The binder covers a surface of the bacterial NADH dehydrogenase (ubiquinone) 24 kDa subunit where a helix lies beside a strand and nearby loops, mixing hydrophobic side chains with polar groups. Every complex described here is a model, and every binding outcome is a prediction drawn from it rather than a measurement.

The target sequence is: MVLKVCVGSACHIKGSEQVIQILQKCIKESDMEDRITLKASFCLGNCTEAVSVTVDDGEEVFSLSPQNTAEFFKNIMKKVI

The starting binder, a 71-residue miniprotein, is: GPHPKISLEKLKKIIEKAFKDDEKAIKLLARVLGISEEFATLLYEAYKEMEPDEFAEYLYNNYPDKVDKLQ

The predicted pose of the binder on its target:
């Protein structure tokens, strides 16, 4: 599974770093480092109010903040298992 | 915010010269942009997977107040 996090704007970049830190922590704590790869992308083609994230280059674009990233991770774990 | 004094073309050349050693490039990005080394690693890896000119444009547009420090 590949999680791509958008880093394309100054506002998103500040939020992108926090979202990435939370995702890295979640991956380590769930022992999923061999199954989940985190990548940055400069353009996902979509503007959201928060940090844009895609899963496996899917059509759905998630809007993540530091507040909802852990809940997002719990939901994607259902798809890996 | 302030416009860069450096031109985009000069920035492209500086990146080509500065980004020859992976570890040094990551540390330079972290220091200049004011970001963590962990985040700078992800940006640098994205740079290596993309066209080099696109990364220069990214820095120019998103960090206009900081790109002059790369000189």
């Amino acid at each position: 599974m590949v999680l791509k996090v958008c880093v394309g704007s100054a506002c998103h970049i500040k939020g992108s770093e926090q979202v990435i830190q939370i995702l890295q922590k979640c991956i380590k704590e769930s022992d999923m480092e061999d199954r989940i790869t985190l990548k940055a992308s400069f353009c996902l083609g979509n503007c959201t109010e928060a940090v844009s994230v895609t899963v496996d280059d899917g059509e759905e674009v998630f809007s993540l903040s530091p507040q909802n990233t852990a809940e997002f991770f719990k939901n994607i774990m259902k798809k890996v298992i | 915010g302030p416009h860069p004094k450096i031109s985009l073309e000069k920035l492209k050349k500086i990146i080509e010269k500065a980004f020859k050693d992976d570890e040094k490039a990551i540390k330079l990005l972290a220091r200049v942009l004011g970001i963590s080394e962990e985040f700078a690693t992800l940006l640098y890896e994205a740079y290596k997977e993309m066209e080099p000119d696109e990364f220069a444009e990214y820095l120019y547009n998103n960090y206009p107040d900081k790109v002059d420090k790369l000189q």

At the outset, the binder's third and fourth helices supply most of the contacts, meeting target residues that include Val7, Ile13, Glu17, Ile20, Ala40 and Phe42. Each trial makes one substitution in the binder and is compared with the baseline, the best design up to that point.

What happens with p.Ala46Trp, at a third-helix position that rests against the target's Ala40 and Phe42? Predicted affinity decreases, and the variant has no reliable modelled pose. The indole ring is probably too large for the space a methyl group occupies, and the starting design remains the baseline.

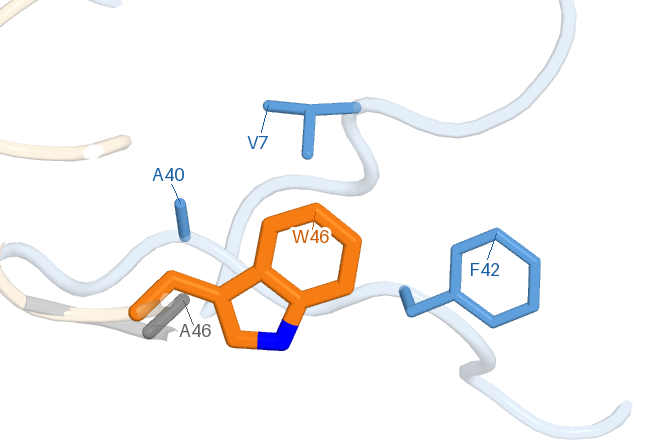
The p.Ala46Trp site with target Val7, Ala40 and Phe42, showing the old side chain in gray, the new one in orange and target residues in blue, as in all the close-ups. Each close-up shows one of several predicted models, with close polar atoms joined by dashes; the text follows the consensus of the predictions, so the two can differ.

How does p.Met50Glu fare, in a binder loop where methionine lies against target Phe42? Predicted affinity increases, and the substitution is carried forward. Glutamate keeps that contact, packs against target Ser41, and forms hydrogen bonds with Ser41 and the Phe42 backbone. Its carboxylate likely satisfies polar groups that methionine cannot. Elsewhere, binder Leu42 reaches target Leu38, and binder Asn62 and Tyr63 reach target His12, while some packing on the target's Gly8 and Ile13 is lost.

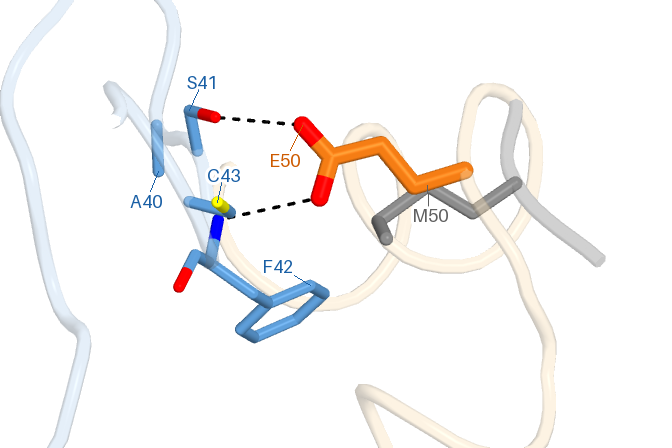
The p.Met50Glu site with target Ala40, Ser41, Phe42 and Cys43.

What about p.Pro52Val, at a fourth-helix residue with no lasting target contact? This trial increases predicted affinity, so Val52 joins the baseline. Valine makes no steady contact either, and binder Phe39 loses its packing against target Val7. The contacts do not explain the gain, though removing proline's backbone constraint might alter how the helix sits.

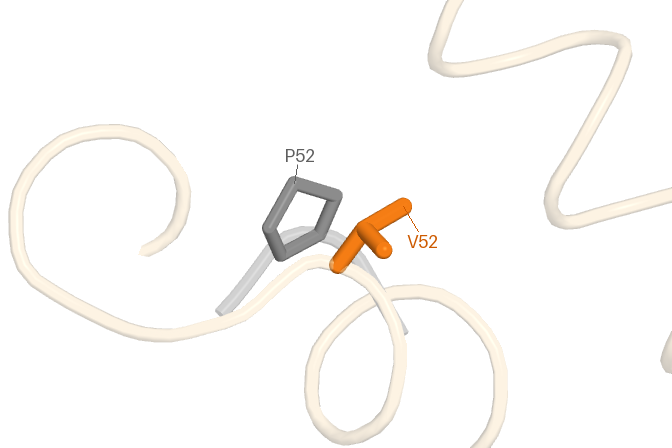
The p.Pro52Val site, with no target residue near enough to draw.

What follows from p.Phe39Arg, where the third-helix ring leans on the target's Glu17 and Ile20? The result is a decrease in predicted affinity, and Phe39 stays. Arginine forms a salt bridge with Glu17 but loses Ile20. Binder Glu38 gains a hydrogen bond to target Gln24, while binder Leu42 leaves target Leu38. The new polar contacts apparently fail to repay the lost hydrophobic packing.

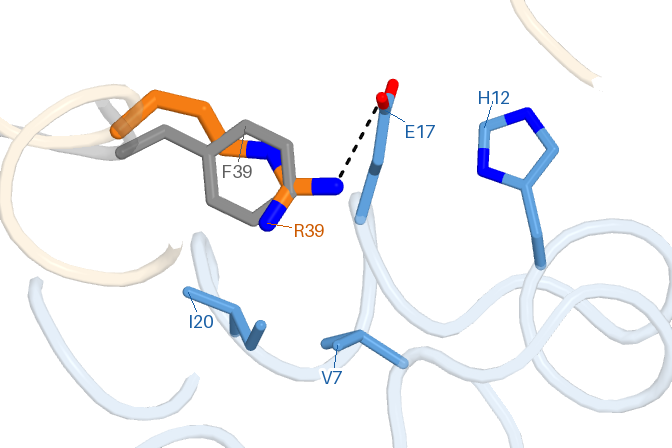
The p.Phe39Arg site with target Val7, His12, Glu17 and Ile20.

How does the design respond to p.Tyr47Asn, at a third-helix tyrosine that only grazes target Phe42? Predicted affinity decreases sharply, and modelling yields no dependable pose. So light a contact hardly accounts for this. The ring may support the binder's own fold in a way that a small polar side chain cannot, and it is retained.

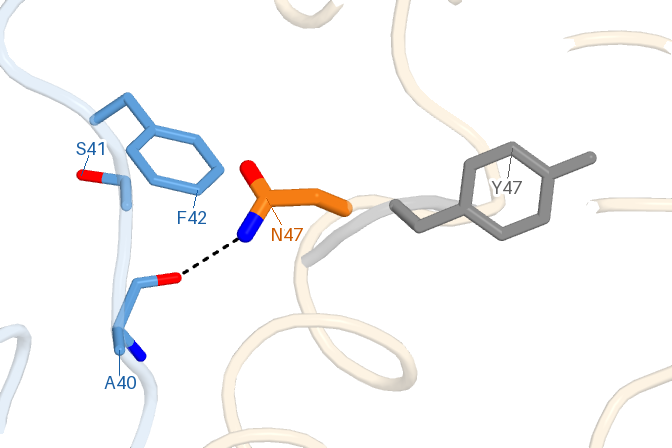
The p.Tyr47Asn site with target Ala40, Ser41 and Phe42.

What does p.Ala46Gln do to the position nestled against the target's Ala40 and Phe42? It decreases predicted affinity and is set aside. Glutamine only brushes Ala40, the binder shifts, and its Glu50 loses the hydrogen bonds to target Ser41 and Phe42. New contacts from binder Ile35 and Ser36 to the target's Ile13 and Glu17 do not compensate. As with tryptophan, the longer side chain seems to lack room.

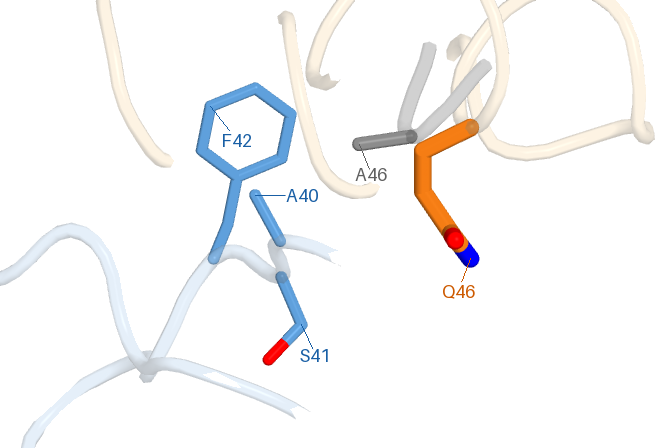
The p.Ala46Gln site with target Ala40, Ser41 and Phe42.

What comes of p.Tyr63Gly, in a binder loop that lightly touches the target's His12 and Glu17? There is a large decrease in predicted affinity, with no trustworthy pose, so tyrosine stays. Glycine removes the ring and frees the backbone, which could unsettle this end of the interface, although the faint contacts alone do not explain the loss.

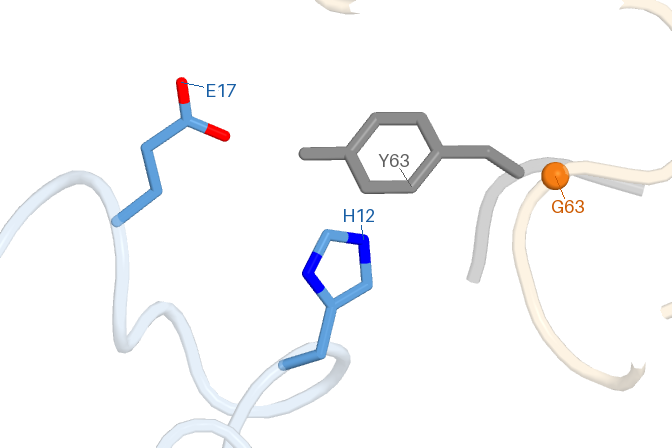
The p.Tyr63Gly variant overlaid on the baseline pose, with target His12 and Glu17.

Does p.Glu38Asp matter, at a third-helix residue that just reaches target Gln24? Predicted affinity is essentially unchanged, and the baseline keeps glutamate. Aspartate makes the same faint contact. With the charge preserved and little packing at stake, side-chain length seems unimportant in this baseline.

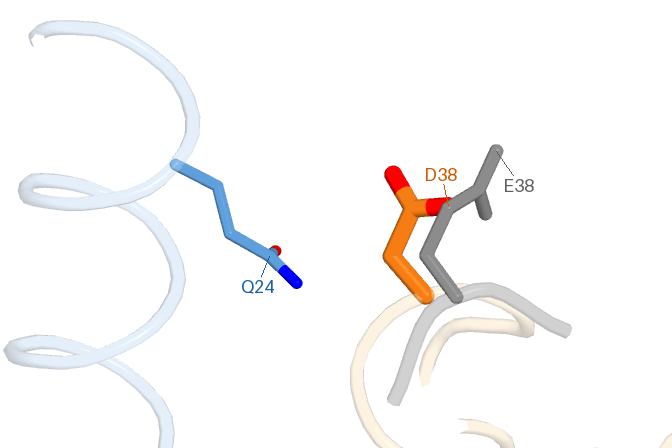
The p.Glu38Asp site with target Gln24.

And p.Tyr58Val, at a fourth-helix ring lying against the target's Val7 and Phe42? Here predicted affinity increases, and the variant becomes the baseline. Valine touches only Phe42, but binder Phe39 now packs against target Val7 and Ile13, and binder Tyr63 also meets Ile13. A compact hydrophobic side chain may let its neighbours settle closer to the target.

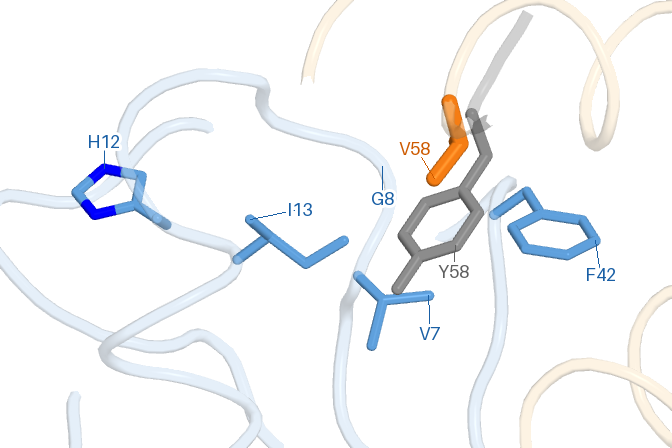
The p.Tyr58Val site with target Val7, Gly8, His12, Ile13 and Phe42.

Where does p.Ala46Leu lead, given alanine's packing against the target's Ala40 and Phe42? Predicted affinity decreases steeply, and alanine is kept. Leucine touches Ala40 but not Phe42, and the pose moves, again costing binder Glu50 its hydrogen bonds. Aromatic, polar and aliphatic replacements all fare worse than alanine, which points to size as the shared problem.

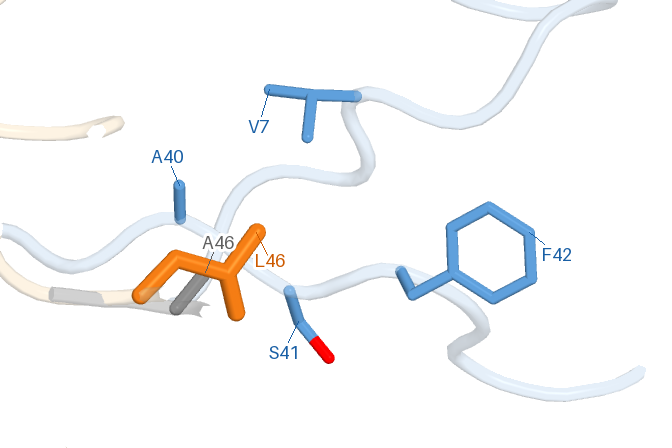
The p.Ala46Leu site with target Val7, Ala40, Ser41 and Phe42.

What is the effect of p.Ile35Lys, at a binder loop residue in glancing contact with target Glu17? An increase in predicted affinity brings Lys35 into the baseline. Lysine lies along Glu17 and forms a salt bridge with it. Binder Glu38 also packs against target Gln24 and pairs with target Lys28, and binder Asn62 hydrogen-bonds to the target's Val7 backbone. Binder Phe39 and Leu43 give up packing on target Val7, and Phe39 on Ile13 too. Unlike arginine at position 39, this lysine reaches Glu17 while leaving the Ile20 contact intact, which may explain the difference.

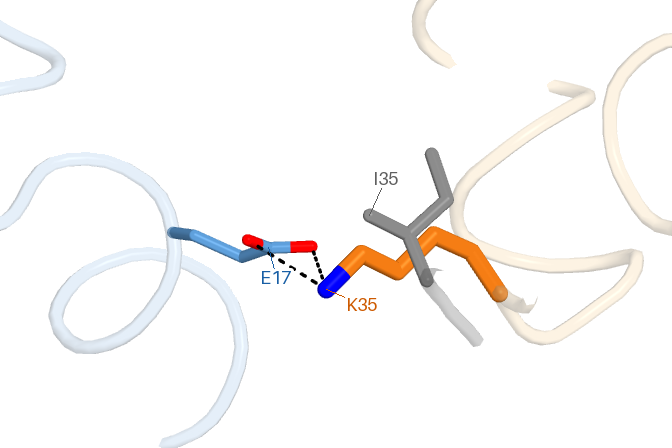
The p.Ile35Lys site with target Glu17.

What does the charge reversal p.Glu54Lys bring, at a fourth-helix position touching target Phe42? Predicted affinity stays about level, and Glu54 remains. Lysine keeps that contact and adds target Cys43, while binder Glu38 loses its packing on target Gln24. The contact here probably depends on the side chain's methylene groups more than its charge.

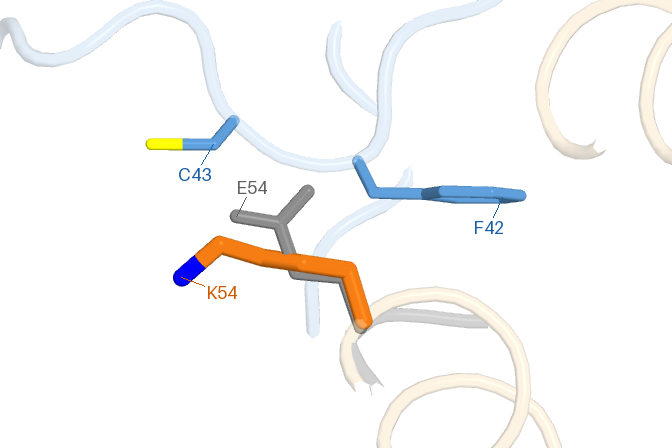
The p.Glu54Lys site with target Phe42 and Cys43.

How about p.Lys24Glu, in the second helix, where lysine has no persistent contact with the target? Predicted affinity decreases greatly, so lysine is retained. Glutamate makes no steady contact either. Yet binder Glu38 loses target Gln24 and Lys28, and binder Glu50 loses packing on target Ser41, while binder Leu43 regains target Val7. The effect appears indirect, perhaps through altered charge interactions within the binder.

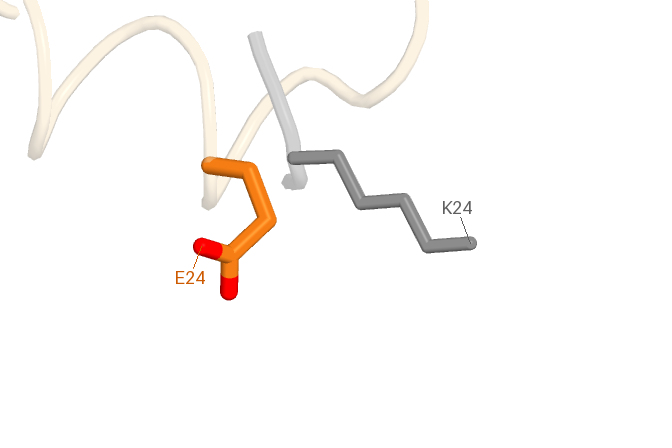
The p.Lys24Glu site, with no target residue close enough to show.

What happens with p.Glu57Gly, at a fourth-helix residue that makes no regular target contact? Predicted affinity hardly moves, and the baseline stands. Glycine also stays clear of the target. It often weakens helices, but no clear cost appears at this position.

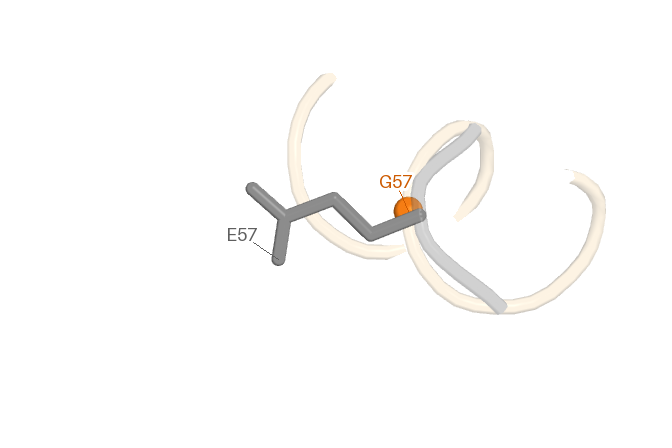
The p.Glu57Gly site, with no target residue within drawing range.

How does p.Leu42Ile play out, where the third-helix leucine sits against the target's Ile20 and Leu38? The trial brings a large decrease in predicted affinity, and leucine stays. Isoleucine keeps both contacts and adds target Gln24 and Ala40, with further packing gained elsewhere. However, binder Glu38 loses its salt bridge, binder Tyr47 leaves target Phe42, and binder Asn62 loses its bond to target Val7. Branching next to the backbone may change how the helix is seated, so more contacts need not mean a better fit.

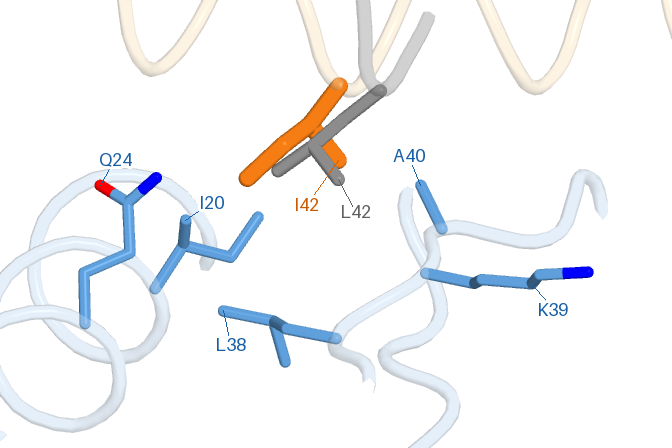
The p.Leu42Ile site with target Ile20, Gln24, Leu38, Lys39 and Ala40.

What results from p.Asn61Glu, at a fourth-helix residue hydrogen-bonded to target Ser9? Predicted affinity decreases, leaving Asn61 in place. Glutamate keeps the bond and adds packing against Ser9, but the salt bridge between binder Glu38 and target Lys28 disappears. The local contacts offer no explanation, though a neutral partner may suit this spot better.

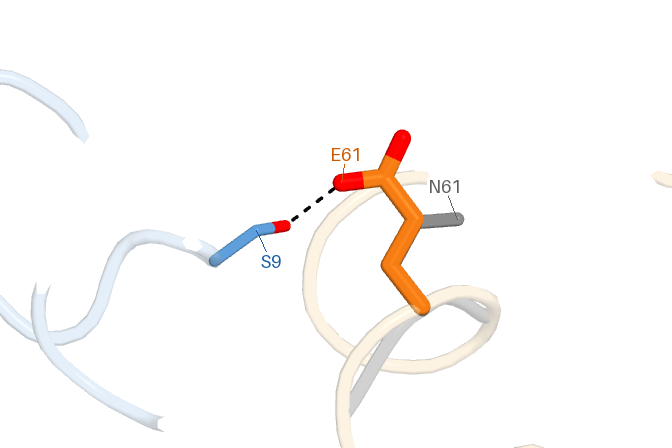
The p.Asn61Glu site with target Ser9.

What does p.Phe55Ile do, where a fourth-helix ring meets the ring of target Phe42? It decreases predicted affinity by a wide margin, and the complex cannot be modelled with confidence. Isoleucine is hydrophobic but lacks the broad aromatic face that likely supports both this contact and the binder's core. Phe55 is kept.

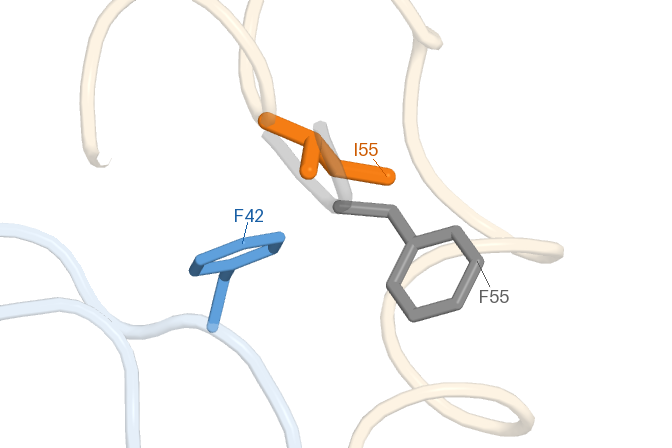
The p.Phe55Ile site with target Phe42.

How does p.Glu38Arg fare, now that this glutamate packs against target Gln24 and pairs with target Lys28? Predicted affinity decreases markedly, and glutamate remains. Arginine keeps Gln24 but loses the salt bridge. Some packing appears on the target's Val7 and Gly8, while binder Tyr47 leaves target Phe42 and binder Asn62 loses bonds to target Val7 and His12. Together with the earlier tolerance of aspartate, this suggests that a negative charge suits the position near Lys28.

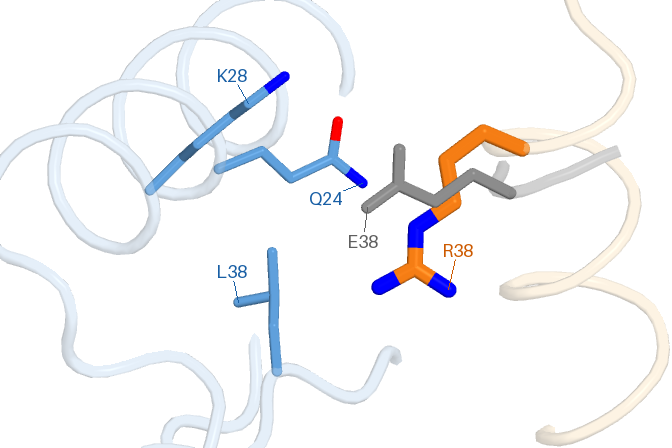
The p.Glu38Arg site with target Gln24, Lys28 and Leu38.

What follows from p.Glu50Trp, at the loop residue that packs against and hydrogen-bonds to the target's Ser41 and Phe42? A steep decrease in predicted affinity leaves Glu50 in the baseline. Tryptophan keeps only the packing against Phe42, and binder Tyr47 and Glu54 lose contact with that ring, although binder Leu43 gains target Val7. Like methionine, tryptophan lacks the carboxylate that seems to anchor this loop, and its bulk may crowd its neighbours.

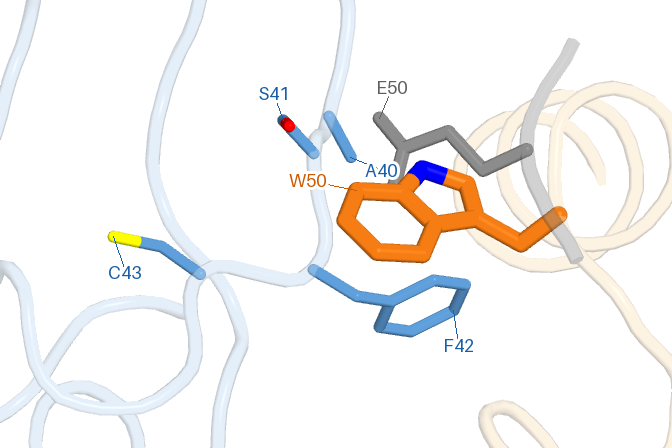
The p.Glu50Trp site with target Ala40, Ser41, Phe42 and Cys43.

The best design overall carries p.Ile35Lys, p.Met50Glu, p.Pro52Val and p.Tyr58Val. Its predicted affinity is far higher than that of the start, and its interface is modelled with confidence.

Its sequence is: GPHPKISLEKLKKIIEKAFKDDEKAIKLLARVLGKSEEFATLLYEAYKEEEVDEFAEVLYNNYPDKVDKLQ

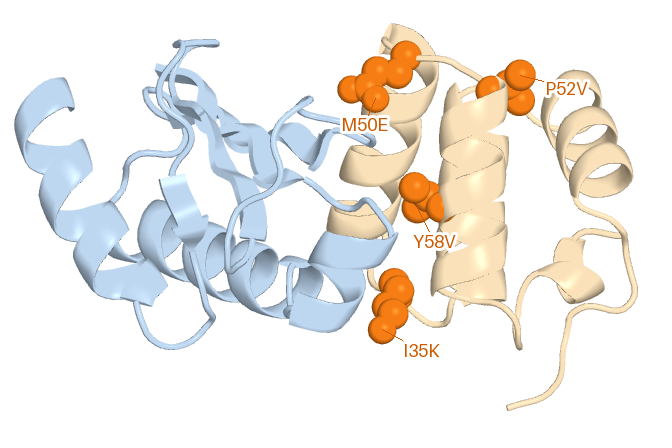
The whole final complex, with the target in pale blue, the binder in pale orange and the side chains that differ from the start as orange spheres.

What, then, does this target want from a binder? The predictions favor a close-fitting cluster around target Phe42, with small Ala46, aromatic Tyr47 and Phe55, and compact Val58 on the binder, and either glutamate or lysine at position 54. Beside it, they favor a hydrogen-bond acceptor, binder Glu50, for target Ser41 and the Phe42 backbone. Binder Phe39 and Leu42 provide hydrophobic cover for target Ile20, with Leu42 also reaching target Leu38.

Around the rim, the predictions favor complementary charges: binder Lys35 for target Glu17 and binder Glu38 for target Lys28. Binder Glu49 also pairs with target Lys39, though no trial tests it. Binder Asn61, Asn62 and Tyr63 supply neutral hydrogen bonds and packing along the target's Val7, Ser9 and His12. Away from the interface, binder Lys24 and Val52 are preferred for less certain reasons.

In the binder, the models argue against enlarging Ala46, replacing the aromatic rings at 39, 47, 55 or 63 with the side chains tried, putting isoleucine at 42 or tryptophan at 50, adding a negative charge at 61, and reversing the charge at 24 or 38.